Interviewer: The target is a Trm112p-like protein from Planctomycetota, possibly just one domain of it: MSQDDLLALIQCPITQQKLVYADQTLIEEINQRIEQNDVRDQQDQRVQAPLEGGLVSADGKFLYAIRGGIPTLVADRAIALVA

The starting binder is a nanobody: DVQLVESGGGLVQAGGSLRVSCAASGRTSSINAMGWFRQAPGKEREFVAAINWYGDTTYYADSVKGRFTISRDSAKNTVYLQMNSLKPEDTAVYYCAAGKLILVSDIPGADKYDYWGQGTQVTVSS

Structure prediction before any mutation:
Amino acid sequence: MSQDDLLALIQCPITQQKLVYADQTLIEEINQRIEQNDVRDQQDQRVQAPLEGGLVSADGKFLYAIRGGIPTLVADRAIALVA
Amino acid sequence: DVQLVESGGGLVQAGGSLRVSCAASGRTSSINAMGWFRQAPGKEREFVAAINWYGDTTYYADSVKGRFTISRDSAKNTVYLQMNSLKPEDTAVYYCAAGKLILVSDIPGADKYDYWGQGTQVTVSS
């Protein structure tokens, strides 16, 4: 199954918009802040593990972690971006 | 890298209006948000307002909602803060700030912004 095939099957759990893969620069910058214990999710809980990748809603507002090839598509775990 | 220059501060009577501006220059393509903070004598710097880089989503401190309006002119890389119904309590140095990766939870946090102007004084007389 290609990445395009996967993206066709999923959507943002908050907005129902399409998702795209986050670029590497965003993931690197988020991970620096995670290392500093400086990133919180929608439940105001600290994100404690680095992201291996991510999915972003089409409007750019919500980021979902990918770890071990598995996206965490749960509204409460989203990282809200200023977009 | 990124430079921020404030202007438009001054002295105004209570109930009056004032607009302050912040011009951004340099590598502005790396910024996702700009905002205003203020600091009164003897107090910590406090959040006033912020706007996303595209200028269509705004955030305000409760103390200024309904009185202050933040806006952006993308053609000039300039952010404005229109301050109406000014009170003596609004007297402060107003600082422009910008960040490369501001999350929604970061909006009121001064320590999350990467670039700062030198500030412009706003004084509201009673």

Where do they meet?

Designer: The target offers helical Leu26, Glu29, Ile30 and Arg33, plus loop residues Asp38, Val39, Lys61 and Ile79 through Ala83. The nanobody, numbered sequentially along its chain, reaches them mainly through CDR3. Every structure and binding verdict here comes from computation rather than measurement.

Interviewer: Should I expect glutamine in place of the binder's Asn32 to change binding?

Designer: Yes, the prediction is worse. In CDR1, Asn32 hydrogen-bonds to the backbone of target Val82. Glutamine's longer reach may misplace that amide, but the variant has no reliable pose to inspect.

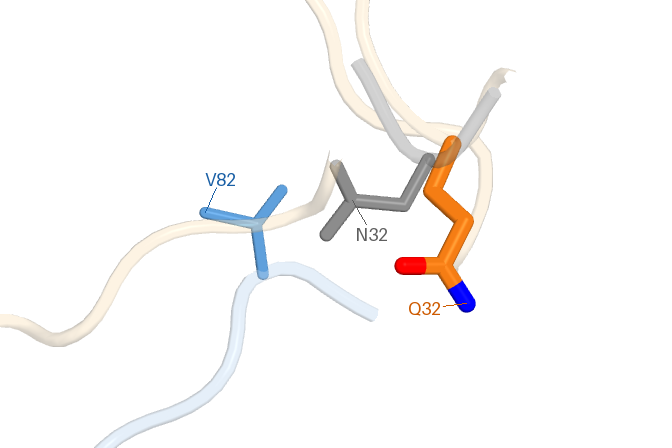
Glutamine in place of Asn32, overlaid on the earlier pose near Val82, with the old side chain gray, the new orange and the target blue. Throughout, dashed lines are the polar contacts of just the one model drawn; the description keeps to bonds found in a majority of the models.

Interviewer: With glycine in place of Asp56, valine in place of Ile102 and aspartate in place of Leu103, does the binder hold on more tightly?

Designer: Seemingly not; its predicted grip loosens, and its placement becomes uncertain. Asp56 only grazes target Ala83, Ile102 lies against target Val82, and Leu103 nestles among the target's Arg33, Val39 and Ile79. A charge in that largely greasy spot could be costly, though the substitutions can't be separated.

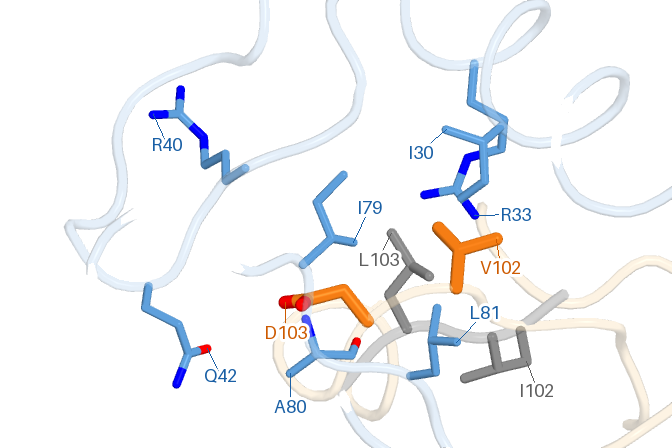
Aspartate at 103 and valine at 102, overlaid on the earlier pose near target Arg33, Ile79 and Ala80.

Interviewer: Do valine in place of Thr57 and arginine in place of both Leu101 and Val104 leave affinity intact?

Designer: No, predicted affinity drops, with no dependable pose. Thr57 is peripheral, but Leu101 rests on the target helix and Val104 pairs its backbone with target Ala80. Long, charged side chains may suit neither spot.

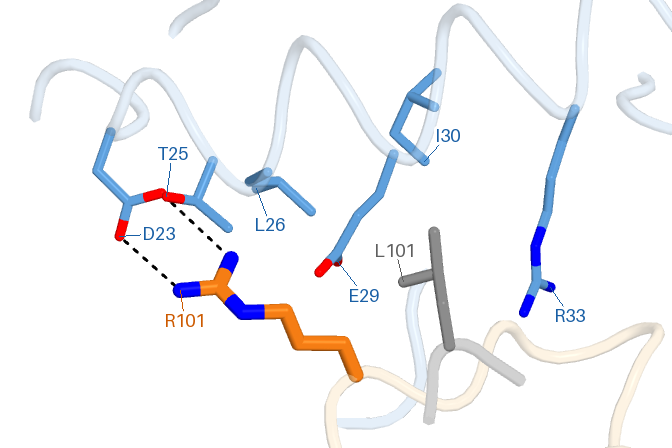
Arginine in place of Leu101, near target Leu26, Glu29, Ile30 and Arg33.

Interviewer: If we swap in just aspartate in place of Leu101, does the binder hold on any differently?

Designer: Yes, it loses hold in the model and has no clear position. Leucine covers the target's Leu26, Glu29 and Ile30. Aspartate probably gives up that nonpolar cover while bringing negative charge near Glu29.

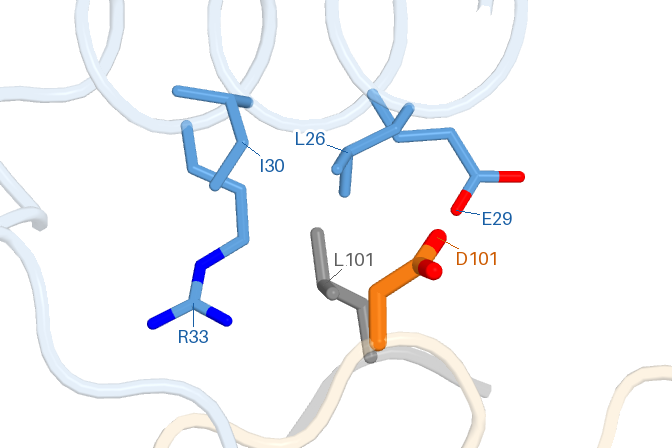
Aspartate in place of Leu101, overlaid on the earlier pose near target Leu26, Glu29 and Ile30.

Interviewer: Tell me whether valine in place of Leu101 with phenylalanine in place of Leu103 binds better or worse than the working design.

Designer: Worse, by prediction, and without a trustworthy pose. Both stay hydrophobic, so shape may matter: valine has less reach toward the target helix, and phenylalanine needs more room by target Val39 and Ile79.

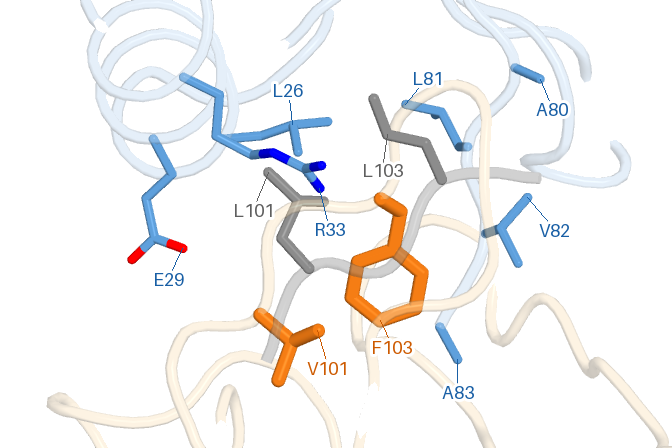
Valine at 101 and phenylalanine at 103, with target Leu26, Glu29, Arg33 and Ala80 through Ala83.

Interviewer: Do arginine in place of Tyr59, glutamate in place of Leu103 and isoleucine in place of Lys112 make the binder stickier?

Designer: No, less sticky as modelled, with no settled pose. Tyr59 only brushes target Val82. The other substitutions put charge where Leu103 makes nonpolar contact and remove Lys112's salt bridge to target Asp38; either could hurt.

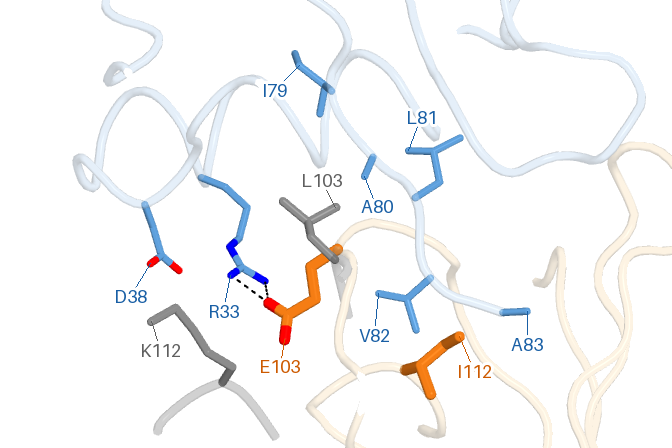
Glutamate at 103 and isoleucine at 112, near target Arg33, Asp38 and Ile79.

Interviewer: Should I expect glutamine in place of Asp106 to leave binding intact, or change it?

Designer: Change it, for the worse, the model says. Asp106 forms a salt bridge with target Arg33. Neutral glutamine cannot, which may be why no convincing pose emerges.

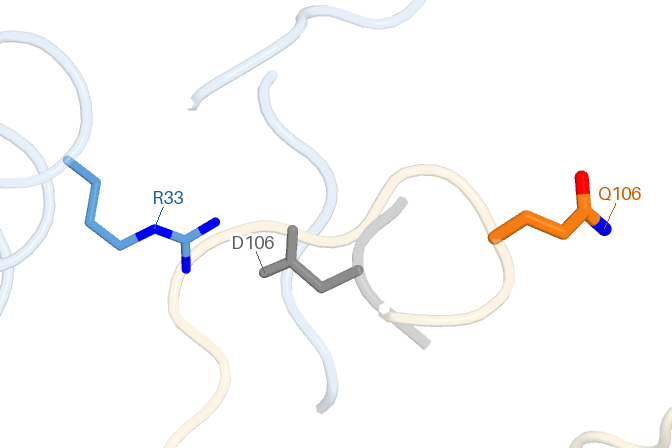
Glutamine in place of Asp106, overlaid on the earlier pose beside target Arg33.

Interviewer: With tyrosine in place of Asn32, does the binder hold on more tightly?

Designer: Seemingly yes, far more tightly in the prediction, and this becomes the working design. Tyrosine loses the hydrogen bond to target Val82 and merely grazes it, so its own contacts don't explain the gain. CDR3 seems to resettle: Leu101 leaves the target's Leu26, Glu29 and Ile30, while Ile102 gains target Glu29 and Val104 gains target Leu81.

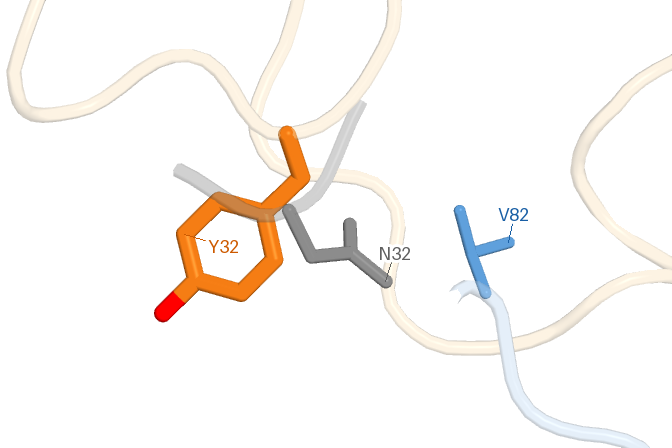
Tyrosine in place of Asn32, beside target Val82.

Interviewer: Do serine in place of Thr57 and leucine in place of Val104 leave affinity intact?

Designer: No, predicted affinity drops sharply, and the pose is uncertain. Thr57, in CDR2, now hydrogen-bonds to target Lys61, and Val104 sits against the target's Ala80, Leu81 and Val82. Serine keeps a hydroxyl, whereas leucine changes the shape at a close contact.

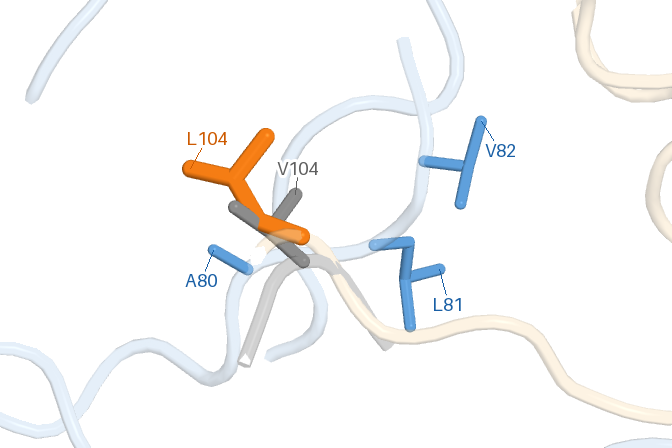
Leucine in place of Val104, near target Ala80, Leu81 and Val82.

Interviewer: If we swap in only leucine in place of Val104, is the hold any different?

Designer: Yes, the modelled hold is far weaker, again without a credible pose, so leucine alone suffices for the loss. Valine branches near the backbone and favors extended strands, which may support the pairing with target Ala80 in this design.

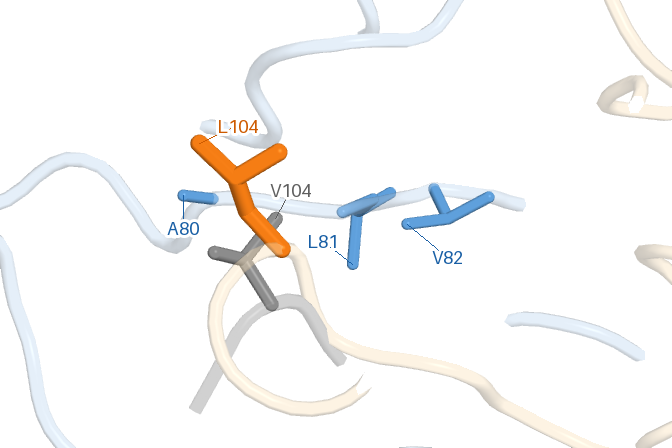
Leucine alone in place of Val104, with target Ala80, Leu81 and Val82.

Interviewer: Tell me whether asparagine in place of Tyr54 with arginine in place of Gly109 binds better or worse.

Designer: Better, as predicted, and both are carried forward. Neither old residue touches the target steadily. Asn54 just skims target Ala83, while Arg109 forms a salt bridge with target Asp38, despite lying near the positive target Arg33. Binder Asp56 also gains a bridge to target Lys61. The charge pairs plausibly help, though neither substitution is isolated.

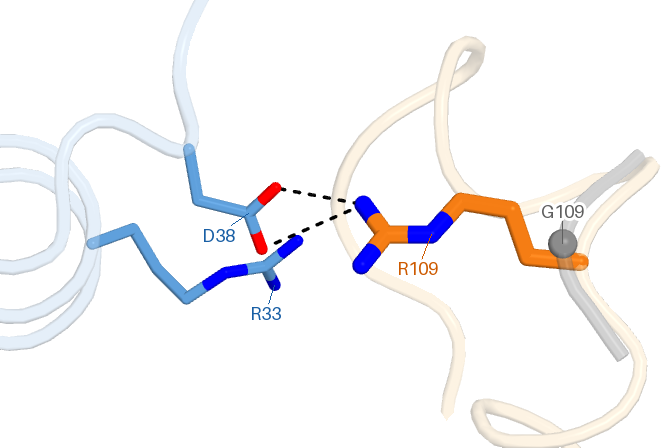
Arginine in place of Gly109, near target Arg33 and Asp38.

Interviewer: Do glutamate in place of Leu103, isoleucine in place of Val104 and tyrosine in place of Arg109 make it stickier?

Designer: No, it is predicted to be much less sticky, with no firm placement. Together they replace the leucine lying against target Arg33, enlarge the residue against target Ala80 and Leu81, and remove a bridge to target Asp38. Any could contribute.

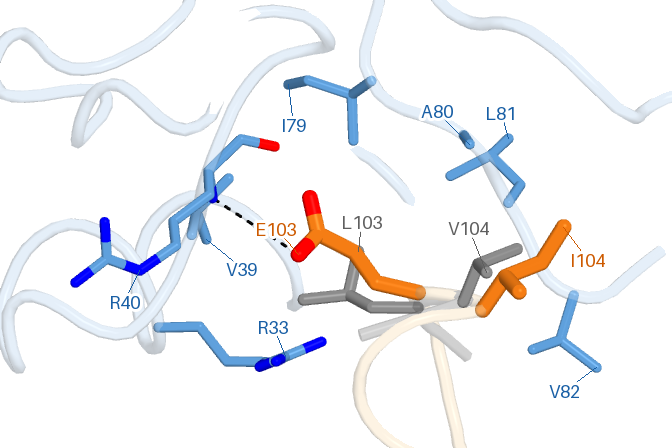
Glutamate at 103 and isoleucine at 104, near target Arg33, Val39, Ala80 and Leu81.

Interviewer: Should I expect phenylalanine in place of Ser105 with glutamate in place of Asp106 to change binding?

Designer: Yes, expect it to be far worse, with the pose unresolved. Ser105 lightly contacts target Asp38, and Asp106 bridges to target Arg33 close by. Glutamate keeps the charge, so its extra length or the ring's bulk may be responsible.

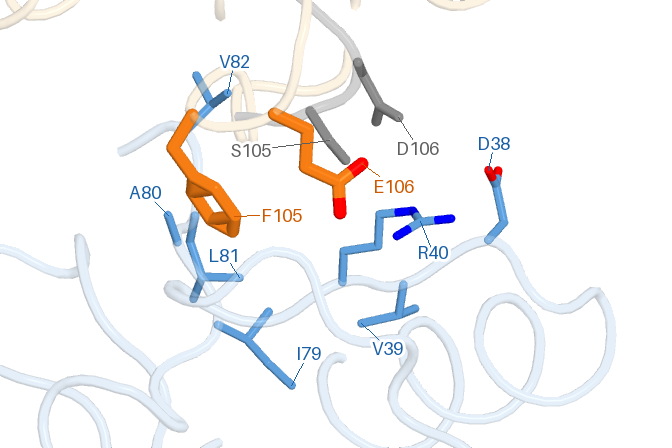
Phenylalanine at 105 and glutamate at 106, overlaid on the earlier pose near target Asp38, Val39 and Arg40.

Interviewer: With leucine in place of both Ile102 and Val104, does the binder hold on more tightly?

Designer: Seemingly not; its predicted grip stays similar, and the working design stands. Backbone bonds to target Val82 and Ala80 survive. Leu102 adds target Ile30 to its contact with Glu29, but Leu104 loses target Leu81, and binder Asp56 loses its bridge. Gains may offset losses. Leucine at 104 appears tolerable in this setting, so its earlier cost probably depends on the surrounding sequence.

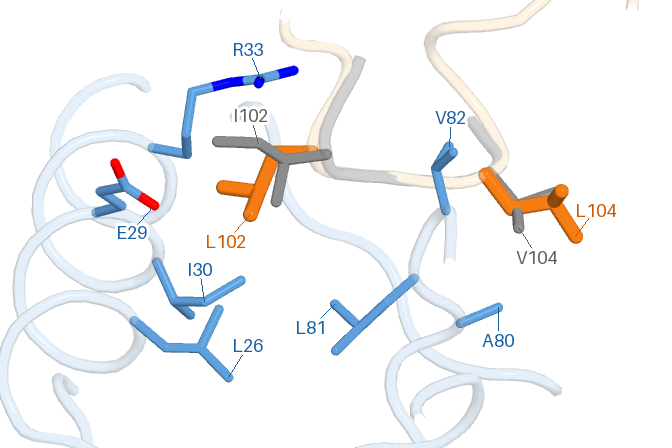
Leucines at 102 and 104, near target Glu29, Ile30, Ala80 and Leu81.

Interviewer: Do asparagine in place of Tyr32, leucine in place of Ile102 and arginine in place of Lys112 leave affinity intact?

Designer: Predicted affinity actually increases, and all three enter the working design. Leu102 again reaches target Ile30 while keeping its backbone bond to target Val82. Arg112 bridges to target Asp38 as lysine does, and Asn32, like tyrosine, only brushes Val82. The added hydrophobic contact is a plausible cause, though not isolated, and tyrosine appears dispensable here.

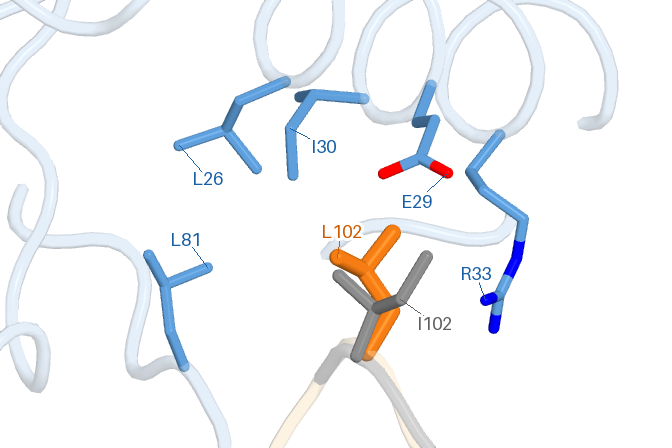
Leucine in place of Ile102, near target Glu29, Ile30 and Arg33.

Interviewer: If we swap in glycine in place of Leu101 and isoleucine in place of Val104, does the hold differ?

Designer: Yes, it loses hold badly in the model, leaving no reliable pose. Leu101 now leans on target Val82; glycine removes that side chain and may loosen the loop. Isoleucine might also crowd target Ala80 and Leu81.

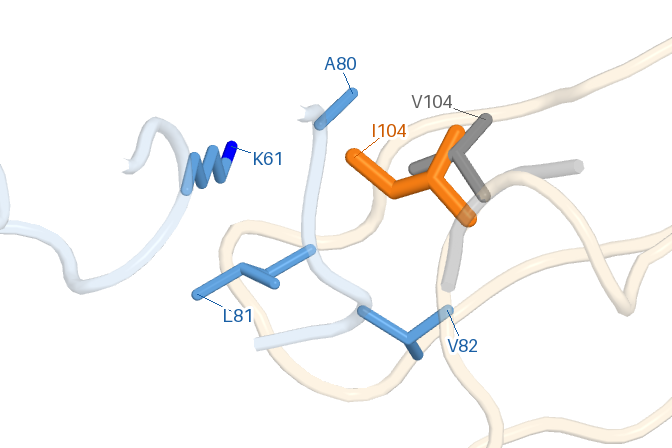
Isoleucine in place of Val104, overlaid on the earlier pose near target Ala80, Leu81 and Val82.

Interviewer: Tell me whether tyrosine in place of Leu102 binds better or worse.

Designer: Worse, in the prediction. Tyrosine keeps the backbone bond to target Val82 and the contact with Glu29, but trades target Ile30 for Leu26, and binder Leu103 loses target Val39. The ring probably fits the helix less snugly and displaces its neighbor.

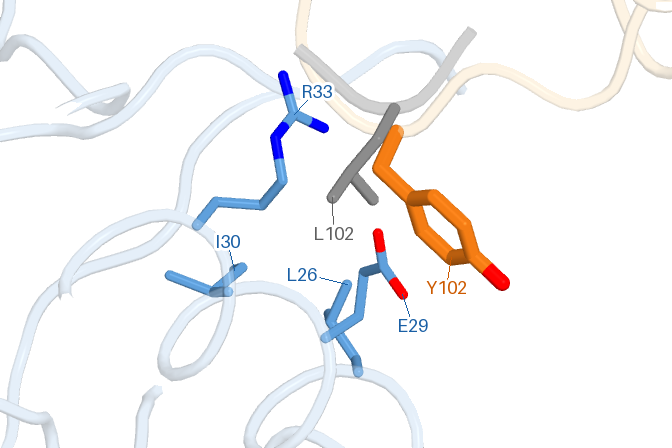
Tyrosine in place of Leu102, near target Leu26, Glu29 and Ile30.

Interviewer: Do tryptophan in place of Asp106, asparagine in place of Arg109 and phenylalanine in place of Arg112 make it stickier?

Designer: No, less sticky as computed. Trp106 lies against target Arg33 and Asp38, hydrogen-bonding to the latter's backbone. Phe112 also meets Asp38, Asn109 makes no steady contact, and Val104 gains target Val82. But the salt bridges at the substituted positions vanish, as does Asp56's. Aromatic contact seems a poor replacement for charge pairing here.

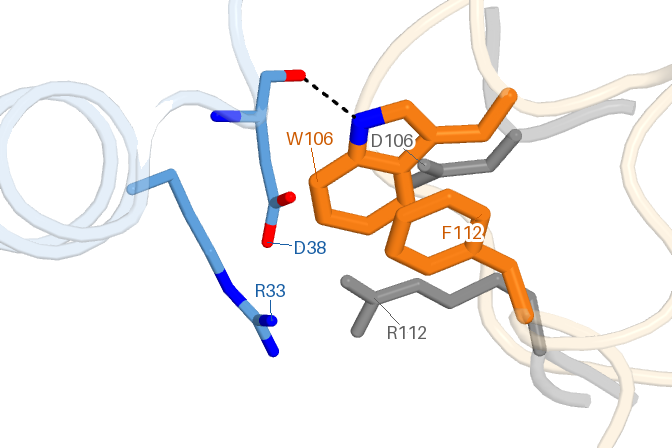
Tryptophan at 106 and phenylalanine at 112, near target Arg33 and Asp38.

Interviewer: Which design comes out best overall?

Designer: The one differing from the start by Asn54, Leu102, Arg109 and Arg112. It has a confidently modelled interface and far better predicted binding: DVQLVESGGGLVQAGGSLRVSCAASGRTSSINAMGWFRQAPGKEREFVAAINWNGDTTYYADSVKGRFTISRDSAKNTVYLQMNSLKPEDTAVYYCAAGKLLLVSDIPRADRYDYWGQGTQVTVSS

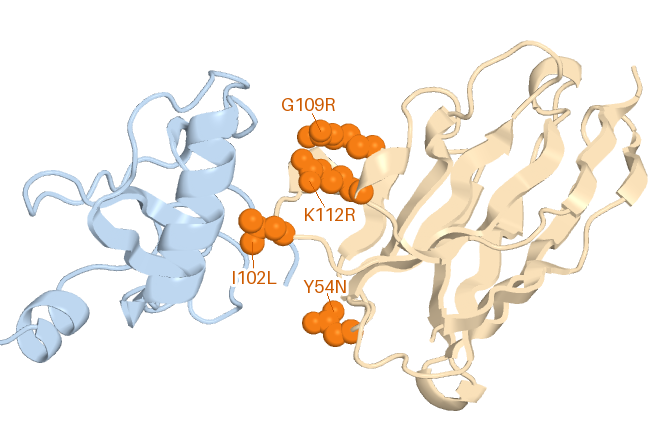
The final complex, target pale blue and binder pale orange, with side chains that differ from the start as orange spheres.

Interviewer: So what does this target want from a binder?

Designer: The predictions favor a CDR3 strand whose positions 102 and 104 pair with the backbone of target Val82 and Ala80. Its side chains are aliphatic: Leu101 against target Val82, Leu102 against Glu29 and Ile30, Leu103 against Arg33 and Val39, compact Val104 against Ala80 and Leu81, and Ile107 against Val82.

Around that core, they favor complementary polar groups: binder Asp106 for target Arg33, Arg109 and Arg112 for target Asp38, and Asp56 and Thr57 for target Lys61. They disfavor charge at 101, 103 or 104, shrinking 101, tyrosine at 102, extra bulk at 104 in most settings, and giving up the salt bridges, although several of these lessons rest on combined substitutions.